# Editing a nanobody against a TusA family sulfurtransferase

The target is a sulfurtransferase TusA family protein from Thiomicrorhabdus: MQTLDFSGLACPMPVIKLKKFLAESPDVIQPFLVVLTDKGGLKDIPAFCKQKELSCELKQTEPCLVFQIQRAVHGIE

The starting binder is a nanobody (VHH): QVQLVETGGGSVQAGDSLTLSCAASERIDSDFALGWYRQVPGKEREPVAALFLISGSTNYADSVEGRFTISRDNAKNTMYLRMSSLKPEDTAVYYCAAWDLDDVDDDEGYWGQGTQVTVSS

Predicted complex (target, then binder):
Amino acid sequence: MQTLDFSGLACPMPVIKLKKFLAESPDVIQPFLVVLTDKGGLKDIPAFCKQKELSCELKQTEPCLVFQIQRAVHGIE
Amino acid sequence: QVQLVETGGGSVQAGDSLTLSCAASERIDSDFALGWYRQVPGKEREPVAALFLISGSTNYADSVEGRFTISRDNAKNTMYLRMSSLKPEDTAVYYCAAWDLDDVDDDEGYWGQGTQVTVSS
Repeated sequence: MQTLDFSGLACPMPVIKLKKFLAESPDVIQPFLVVLTDKGGLKDIPAFCKQKELSCELKQTEPCLVFQIQRAVHGIE
Repeated sequence: QVQLVETGGGSVQAGDSLTLSCAASERIDSDFALGWYRQVPGKEREPVAALFLISGSTNYADSVEGRFTISRDNAKNTMYLRMSSLKPEDTAVYYCAAWDLDDVDDDEGYWGQGTQVTVSS
């Protein structure tokens, strides 16, 4: 499972970098992890994912935030 | 293309308040992230405040927490930085920034040309 490490980045940069990854990797349908240290991400990452119809599961809050993210798929494929 | 113009900078005394404005040339929709940055000559531009419009969440640098407030007036297409209890250490050129979260090519953001804030002892 691929991991994106956005540790040390302040809002809004974790979301900006996530957006860029999705744009540059249209063929990635597997779940991936996003790691960040900015606690604003507790609100910002799920809000972005909801807006972009991505699945978003919070896996960890300490010592850093970890989200599991996946592009919406039609059913289990 | 979004153009951003900062206004409201100037020279003030320590302890004073000042409000910066950032006007956008095009509508800033809920799909934007907004921010204020500052730069002291010889140093890297540093984040001051951010507003994530989808969630309404705000974030501040530790050095300004409790003293600065970022806000937006949707009707005027303008964002603000209200600065209170200003210190000489707040002296810098202040830049507003915006990122279009729907534009896949916008990872650098849109930036104003900056406005000088000078705080004297």

The site on the target combines a nonpolar patch (C11, P12, V15, I16, A47, F48) with polar neighbors, including K19, K20, D44, Q51 and K52. C11 and P12 lie in a loop, the rest in helices. Numbering is sequential along each chain, with no antibody scheme applied. Every complex here is a model, and every outcome is predicted rather than measured.

## 1. D103Q

D103Q, in CDR3, is predicted to be neutral, so the starting design remains the current lead. Both residues make a backbone hydrogen bond to target K19, which suggests the side chain matters little.

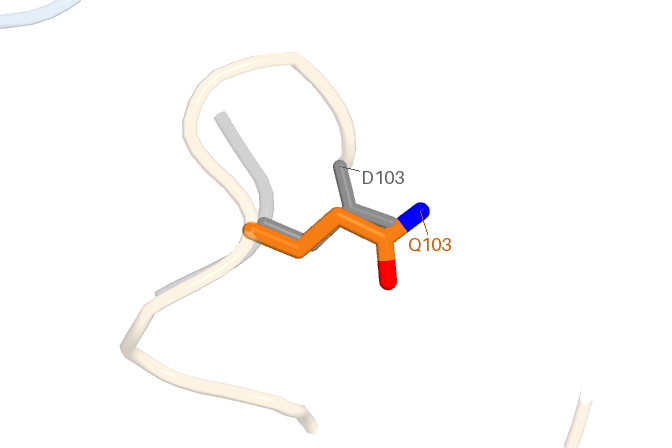
D103Q, with the old side chain gray and the new one orange; target residues are blue in close-ups, but none is near enough to appear here. Throughout, dashed lines are the polar contacts of just the one model drawn; the discussion ignores those that don't recur across predictions.

## 2. L101A

The CDR3 edit L101A leaves predicted binding about the same and is not kept. Leucine rests against target V15 and F48, whereas alanine only grazes K19. Binder F32 gains contact with target V15, I16 and K19, while binder D31, D102 and D106 lose polar interactions. The gains and losses may cancel.

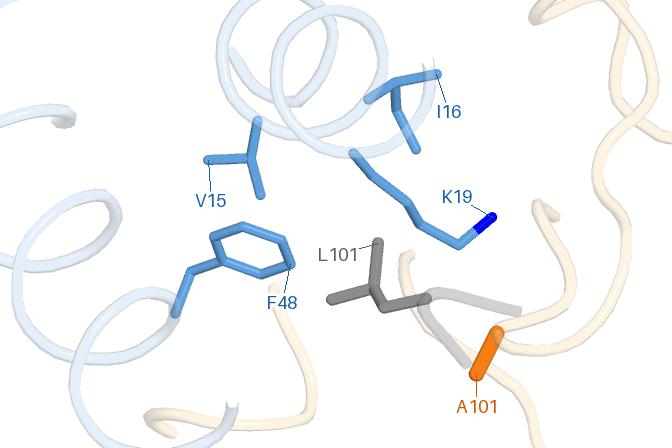
L101A with target V15, I16, K19 and F48.

## 3. A33Q+D100T

This candidate, A33Q+D100T, is predicted to bind far worse. In the current lead, A33 of CDR1 sits against target P12, and D100 of CDR3 makes a backbone hydrogen bond to target K19. The edited binder cannot be placed reliably. Glutamine may crowd the proline, but the two edits cannot be separated.

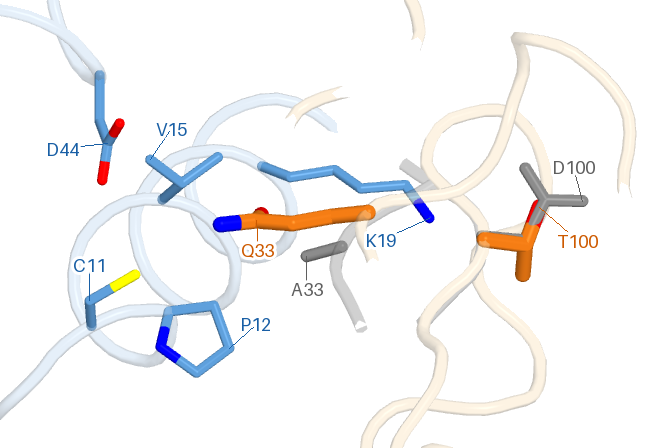
A33Q+D100T with target C11, P12, V15, K19 and D44.

## 4. D31R

Reversing a CDR1 charge with D31R is predicted to be neutral, and the current lead stands. Aspartate hydrogen-bonds to target Q51, while arginine finds no lasting partner, so that bond appears dispensable.

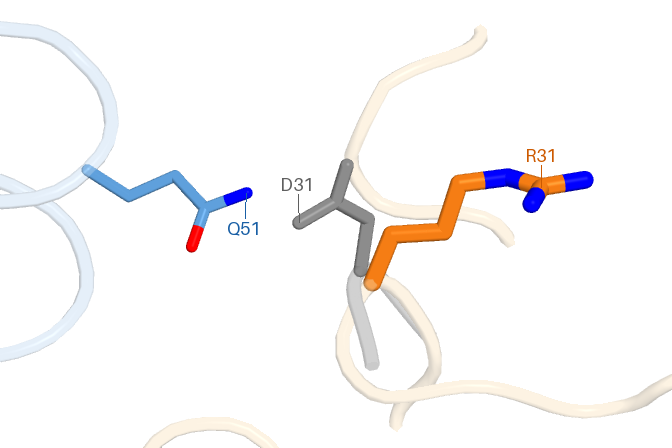
D31R with target Q51.

## 5. V104W

V104W, in CDR3, is about level with the current lead by the score and is not kept. Valine contacts target A23, and tryptophan also reaches target K19, L22 and K52. However, binder D100 loses its backbone hydrogen bond to target K19, possibly offsetting the broader contact.

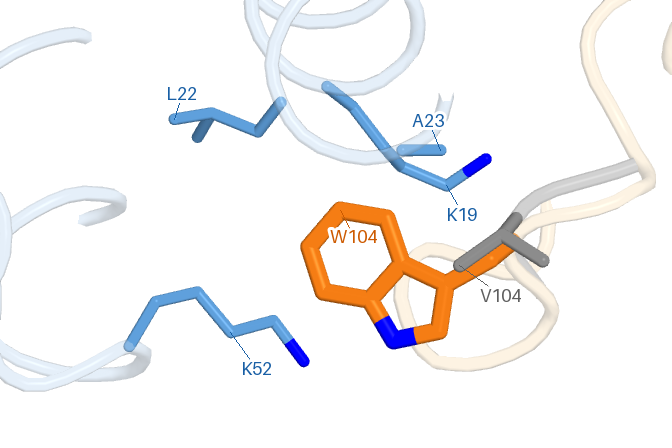
V104W with target K19, L22, A23 and K52.

## 6. F52V+L101A

F52V+L101A is predicted to strengthen binding greatly and becomes the current lead. In CDR2, V52 keeps the phenylalanine's contacts with target V15 and D44 and adds P12. The changes from candidate 2 recur: A101 gives up the leucine's packing, binder F32 engages target V15, I16 and K19, and the same polar interactions disappear.

Since L101A alone is neutral, F52V makes the difference, though it may need A101 alongside it. A compact, branched side chain plausibly fits the surface around target P12 better than a bulky ring.

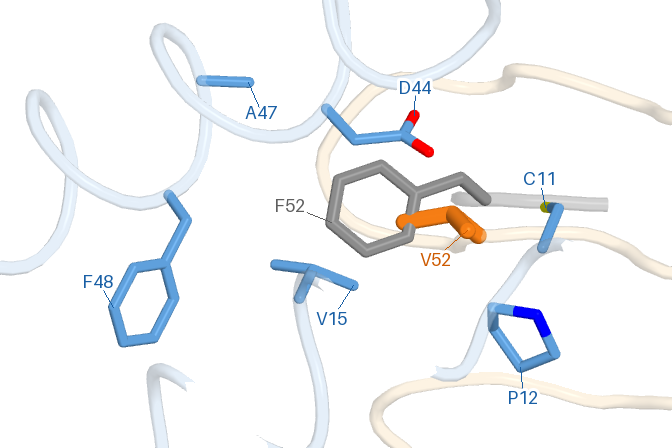
F52V with target C11, P12, V15, D44, A47 and F48.

## 7. W99M

W99M, in CDR3, is computed to be highly unfavorable. Tryptophan lies against target P12 and I16, which methionine hardly reaches. The binder shifts, its S30 and D31 gaining hydrogen bonds to target Q51 and K19, respectively, while its F32 loses target V15, I16 and K19. The broad indole ring probably anchors the orientation that lets F32 pack.

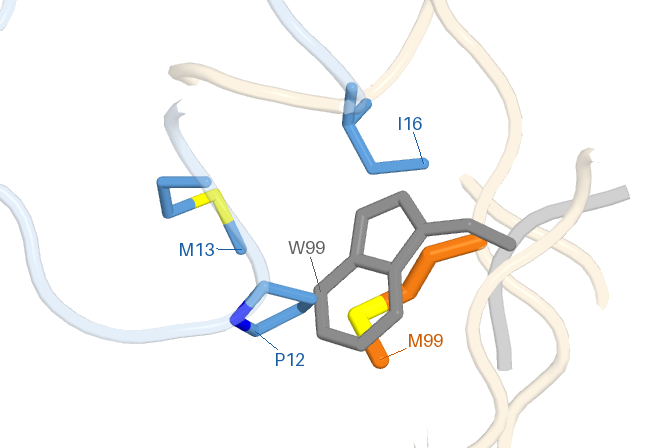
W99M with target P12, M13 and I16.

## 8. I54Y

The CDR2 edit I54Y is predicted to weaken binding sharply. Isoleucine contacts target A47 and Q51. Tyrosine meets target V15, A47 and F48 and hydrogen-bonds to the backbone of D44. These contacts look reasonable and do not explain the drop.

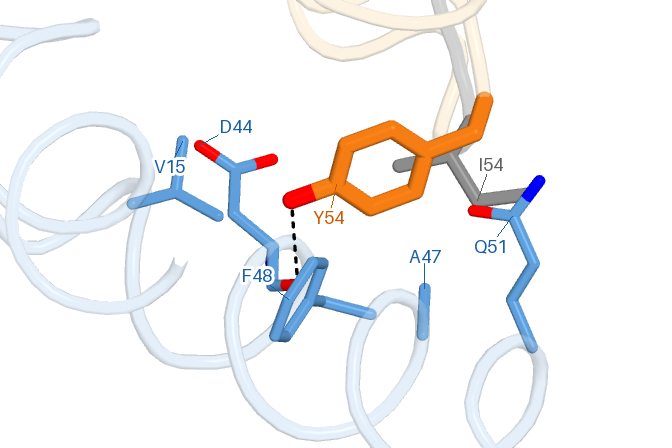
I54Y with target V15, D44, A47, F48 and Q51.

## 9. V104E

V104E is predicted to be beneficial and joins F52V+L101A in the current lead. Valine by now only skims target K19, K20 and A23, whereas glutamate makes a backbone hydrogen bond to K19. Its negative charge may also suit this lysine-rich surface. That would fit the lack of benefit from uncharged tryptophan, although candidate 5 has a different background.

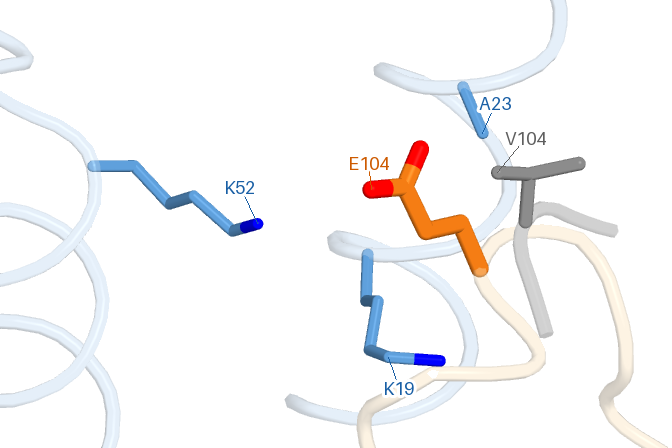
V104E with target K19, A23 and K52.

## 10. F32P+I54F

By the score, F32P+I54F is far inferior. In the current lead, F32 of CDR1 covers target V15, I16, K19 and F48, and binder I54 meets target A47 and Q51. The candidate yields no dependable pose. Proline removes an aromatic ring and constrains the backbone, while phenylalanine adds bulk where tyrosine fares poorly, so either could be responsible.

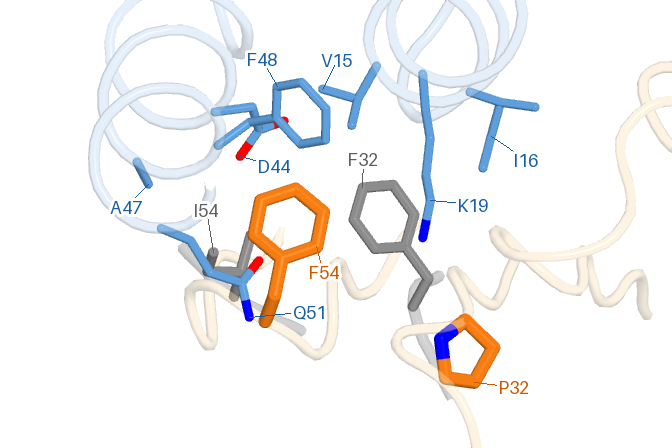
F32P+I54F with target V15, I16, K19, D44, A47, F48 and Q51.

## 11. F32Y+I54V

F32Y+I54V is predicted to be strongly deleterious. Y32 retains target I16 and K19 but loses V15 and F48. V54 keeps target Q51 and trades A47 for F48, and binder V52 loses target V15. Even these conservative edits seem to loosen the nonpolar core, though neither can be blamed individually.

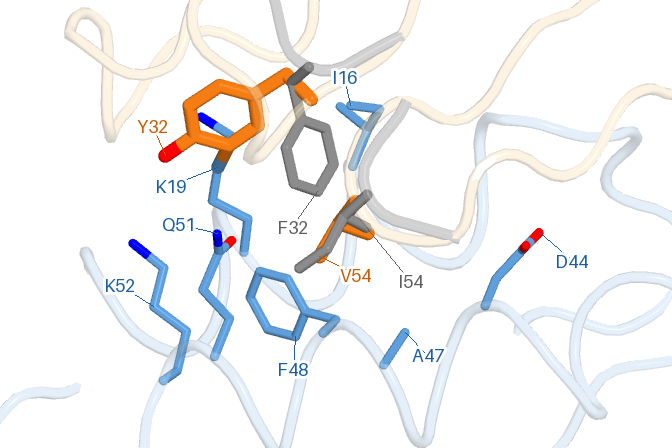
F32Y+I54V with nearby target residues, including I16, K19, A47, F48 and Q51.

## 12. N59Q

With N59Q in CDR2, the nanobody is predicted to bind better, and the edit is carried forward. Asparagine contacts target C11 and hydrogen-bonds to target D38. Glutamine keeps C11, drops that bond and reaches target G40. Its extra methylene may allow a closer fit against the glycine, worth more than the lost bond.

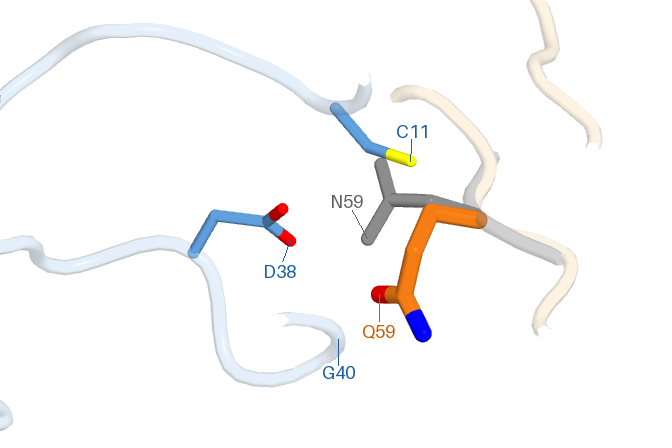
N59Q with target C11, D38 and G40.

## 13. D105S+D107E

The CDR3 pair D105S+D107E is predicted to be neutral and is not kept. Either residue at binder position 105 only brushes target K20, A23 and E24. E107 preserves the salt bridges to target K17 and K20, while its packing moves from K20 to M13, I16 and K17. Keeping the charge at 107 may matter more than side-chain length.

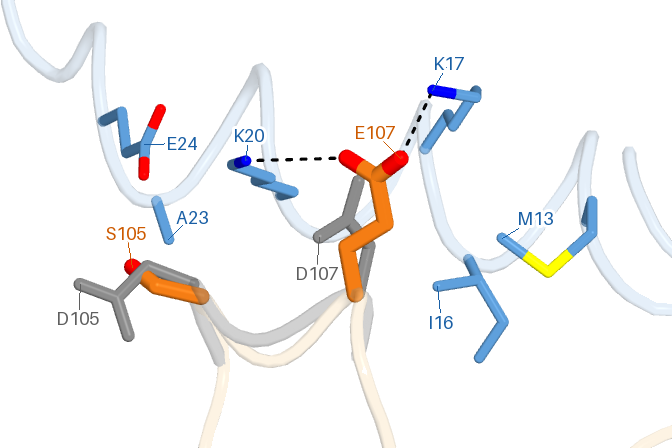
D105S+D107E with target M13, I16, K17, K20, A23 and E24.

## 14. S57Y

S57Y, in CDR2, is computed to be unfavorable. Serine makes only glancing contact with target G40, K43 and D44. Tyrosine settles against G40 and K43, and binder Q59 loses its contact with G40. The ring may be displacing a more useful interaction.

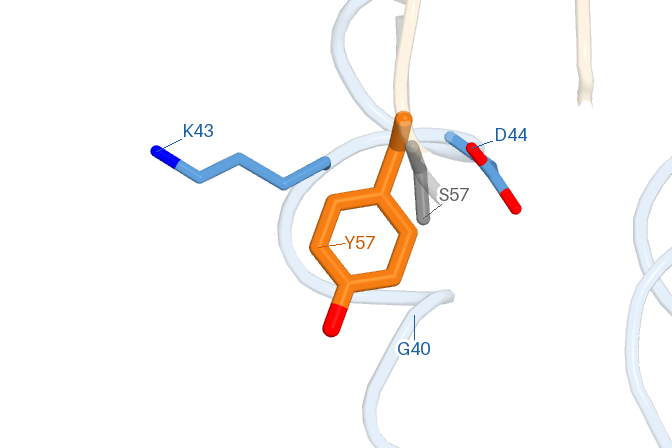
S57Y with target G40, K43 and D44.

## 15. W99G

W99G is predicted to weaken binding greatly. Tryptophan spans target P12, M13 and I16 in the current lead, and with glycine the binder's placement is uncertain. Together with W99M, this suggests the patch needs a large, flat side chain.

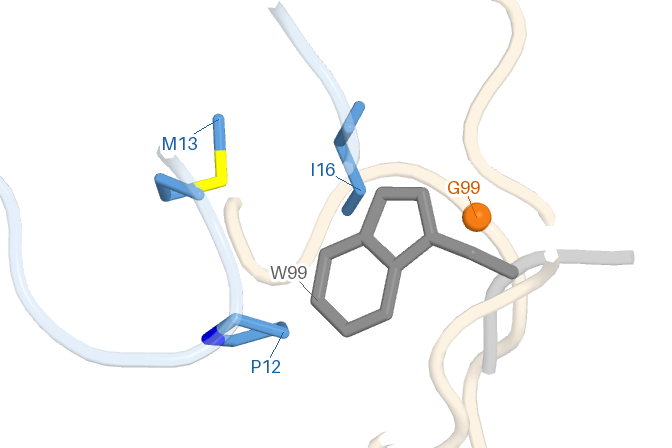
W99G with target P12, M13 and I16.

## 16. A33Y

The A33Y candidate is predicted to bind much worse. Alanine fits against target P12, while the tyrosine variant has no trustworthy pose. There is probably room for only a small side chain, which would also fit candidate 3.

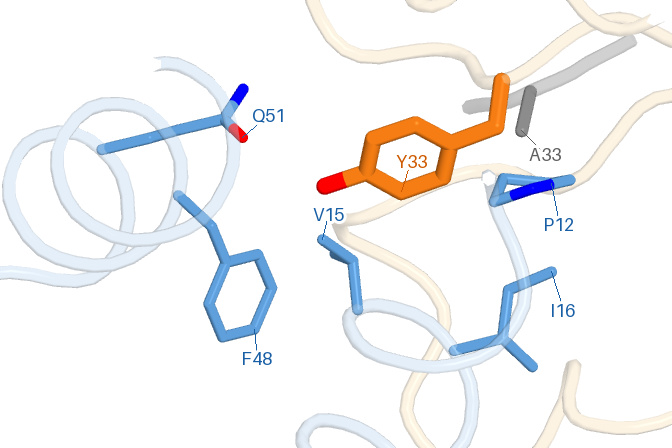
A33Y with target P12, V15, I16, F48 and Q51.

## The resulting design

The best design overall carries F52V+N59Q+L101A+V104E. It is predicted to bind far better than the start, with a confidently modeled interface.

Its sequence is: QVQLVETGGGSVQAGDSLTLSCAASERIDSDFALGWYRQVPGKEREPVAALVLISGSTQYADSVEGRFTISRDNAKNTMYLRMSSLKPEDTAVYYCAAWDADDEDDDEGYWGQGTQVTVSS

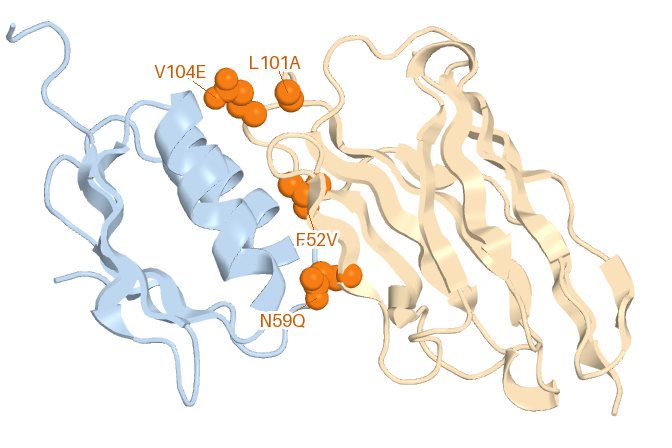
The whole final complex, with the target pale blue, the binder pale orange and side chains that differ from the start as orange spheres.

## What this target wants

The predictions favor a closely fitted nonpolar core over target P12, M13, V15, I16 and F48. On the binder, that means aromatic F32 and W99, small A33, compact V52 paired with A101, and aliphatic I54. Beside the core, they favor glutamine at binder position 59, reaching target C11 and G40, with a small neighbor at 57. Binder S55 hydrogen-bonds to target D44, though no edit tests it.

Along the target's lysines, the predictions favor acidic CDR3 side chains. In the final model, binder E104 forms a salt bridge with target K52, and binder D107 pairs with target K17 and K20. Binder D100, A101 and D103 make backbone hydrogen bonds to target K19. Binder positions 31, 103 and 105 tolerate the edits tried.

The predictions argue against shrinking binder W99, placing tyrosine at 33, 54 or 57, or altering F32 and I54 together. Added contact alone is a poor guide, since a larger side chain can touch more of the target with no gain in predicted binding.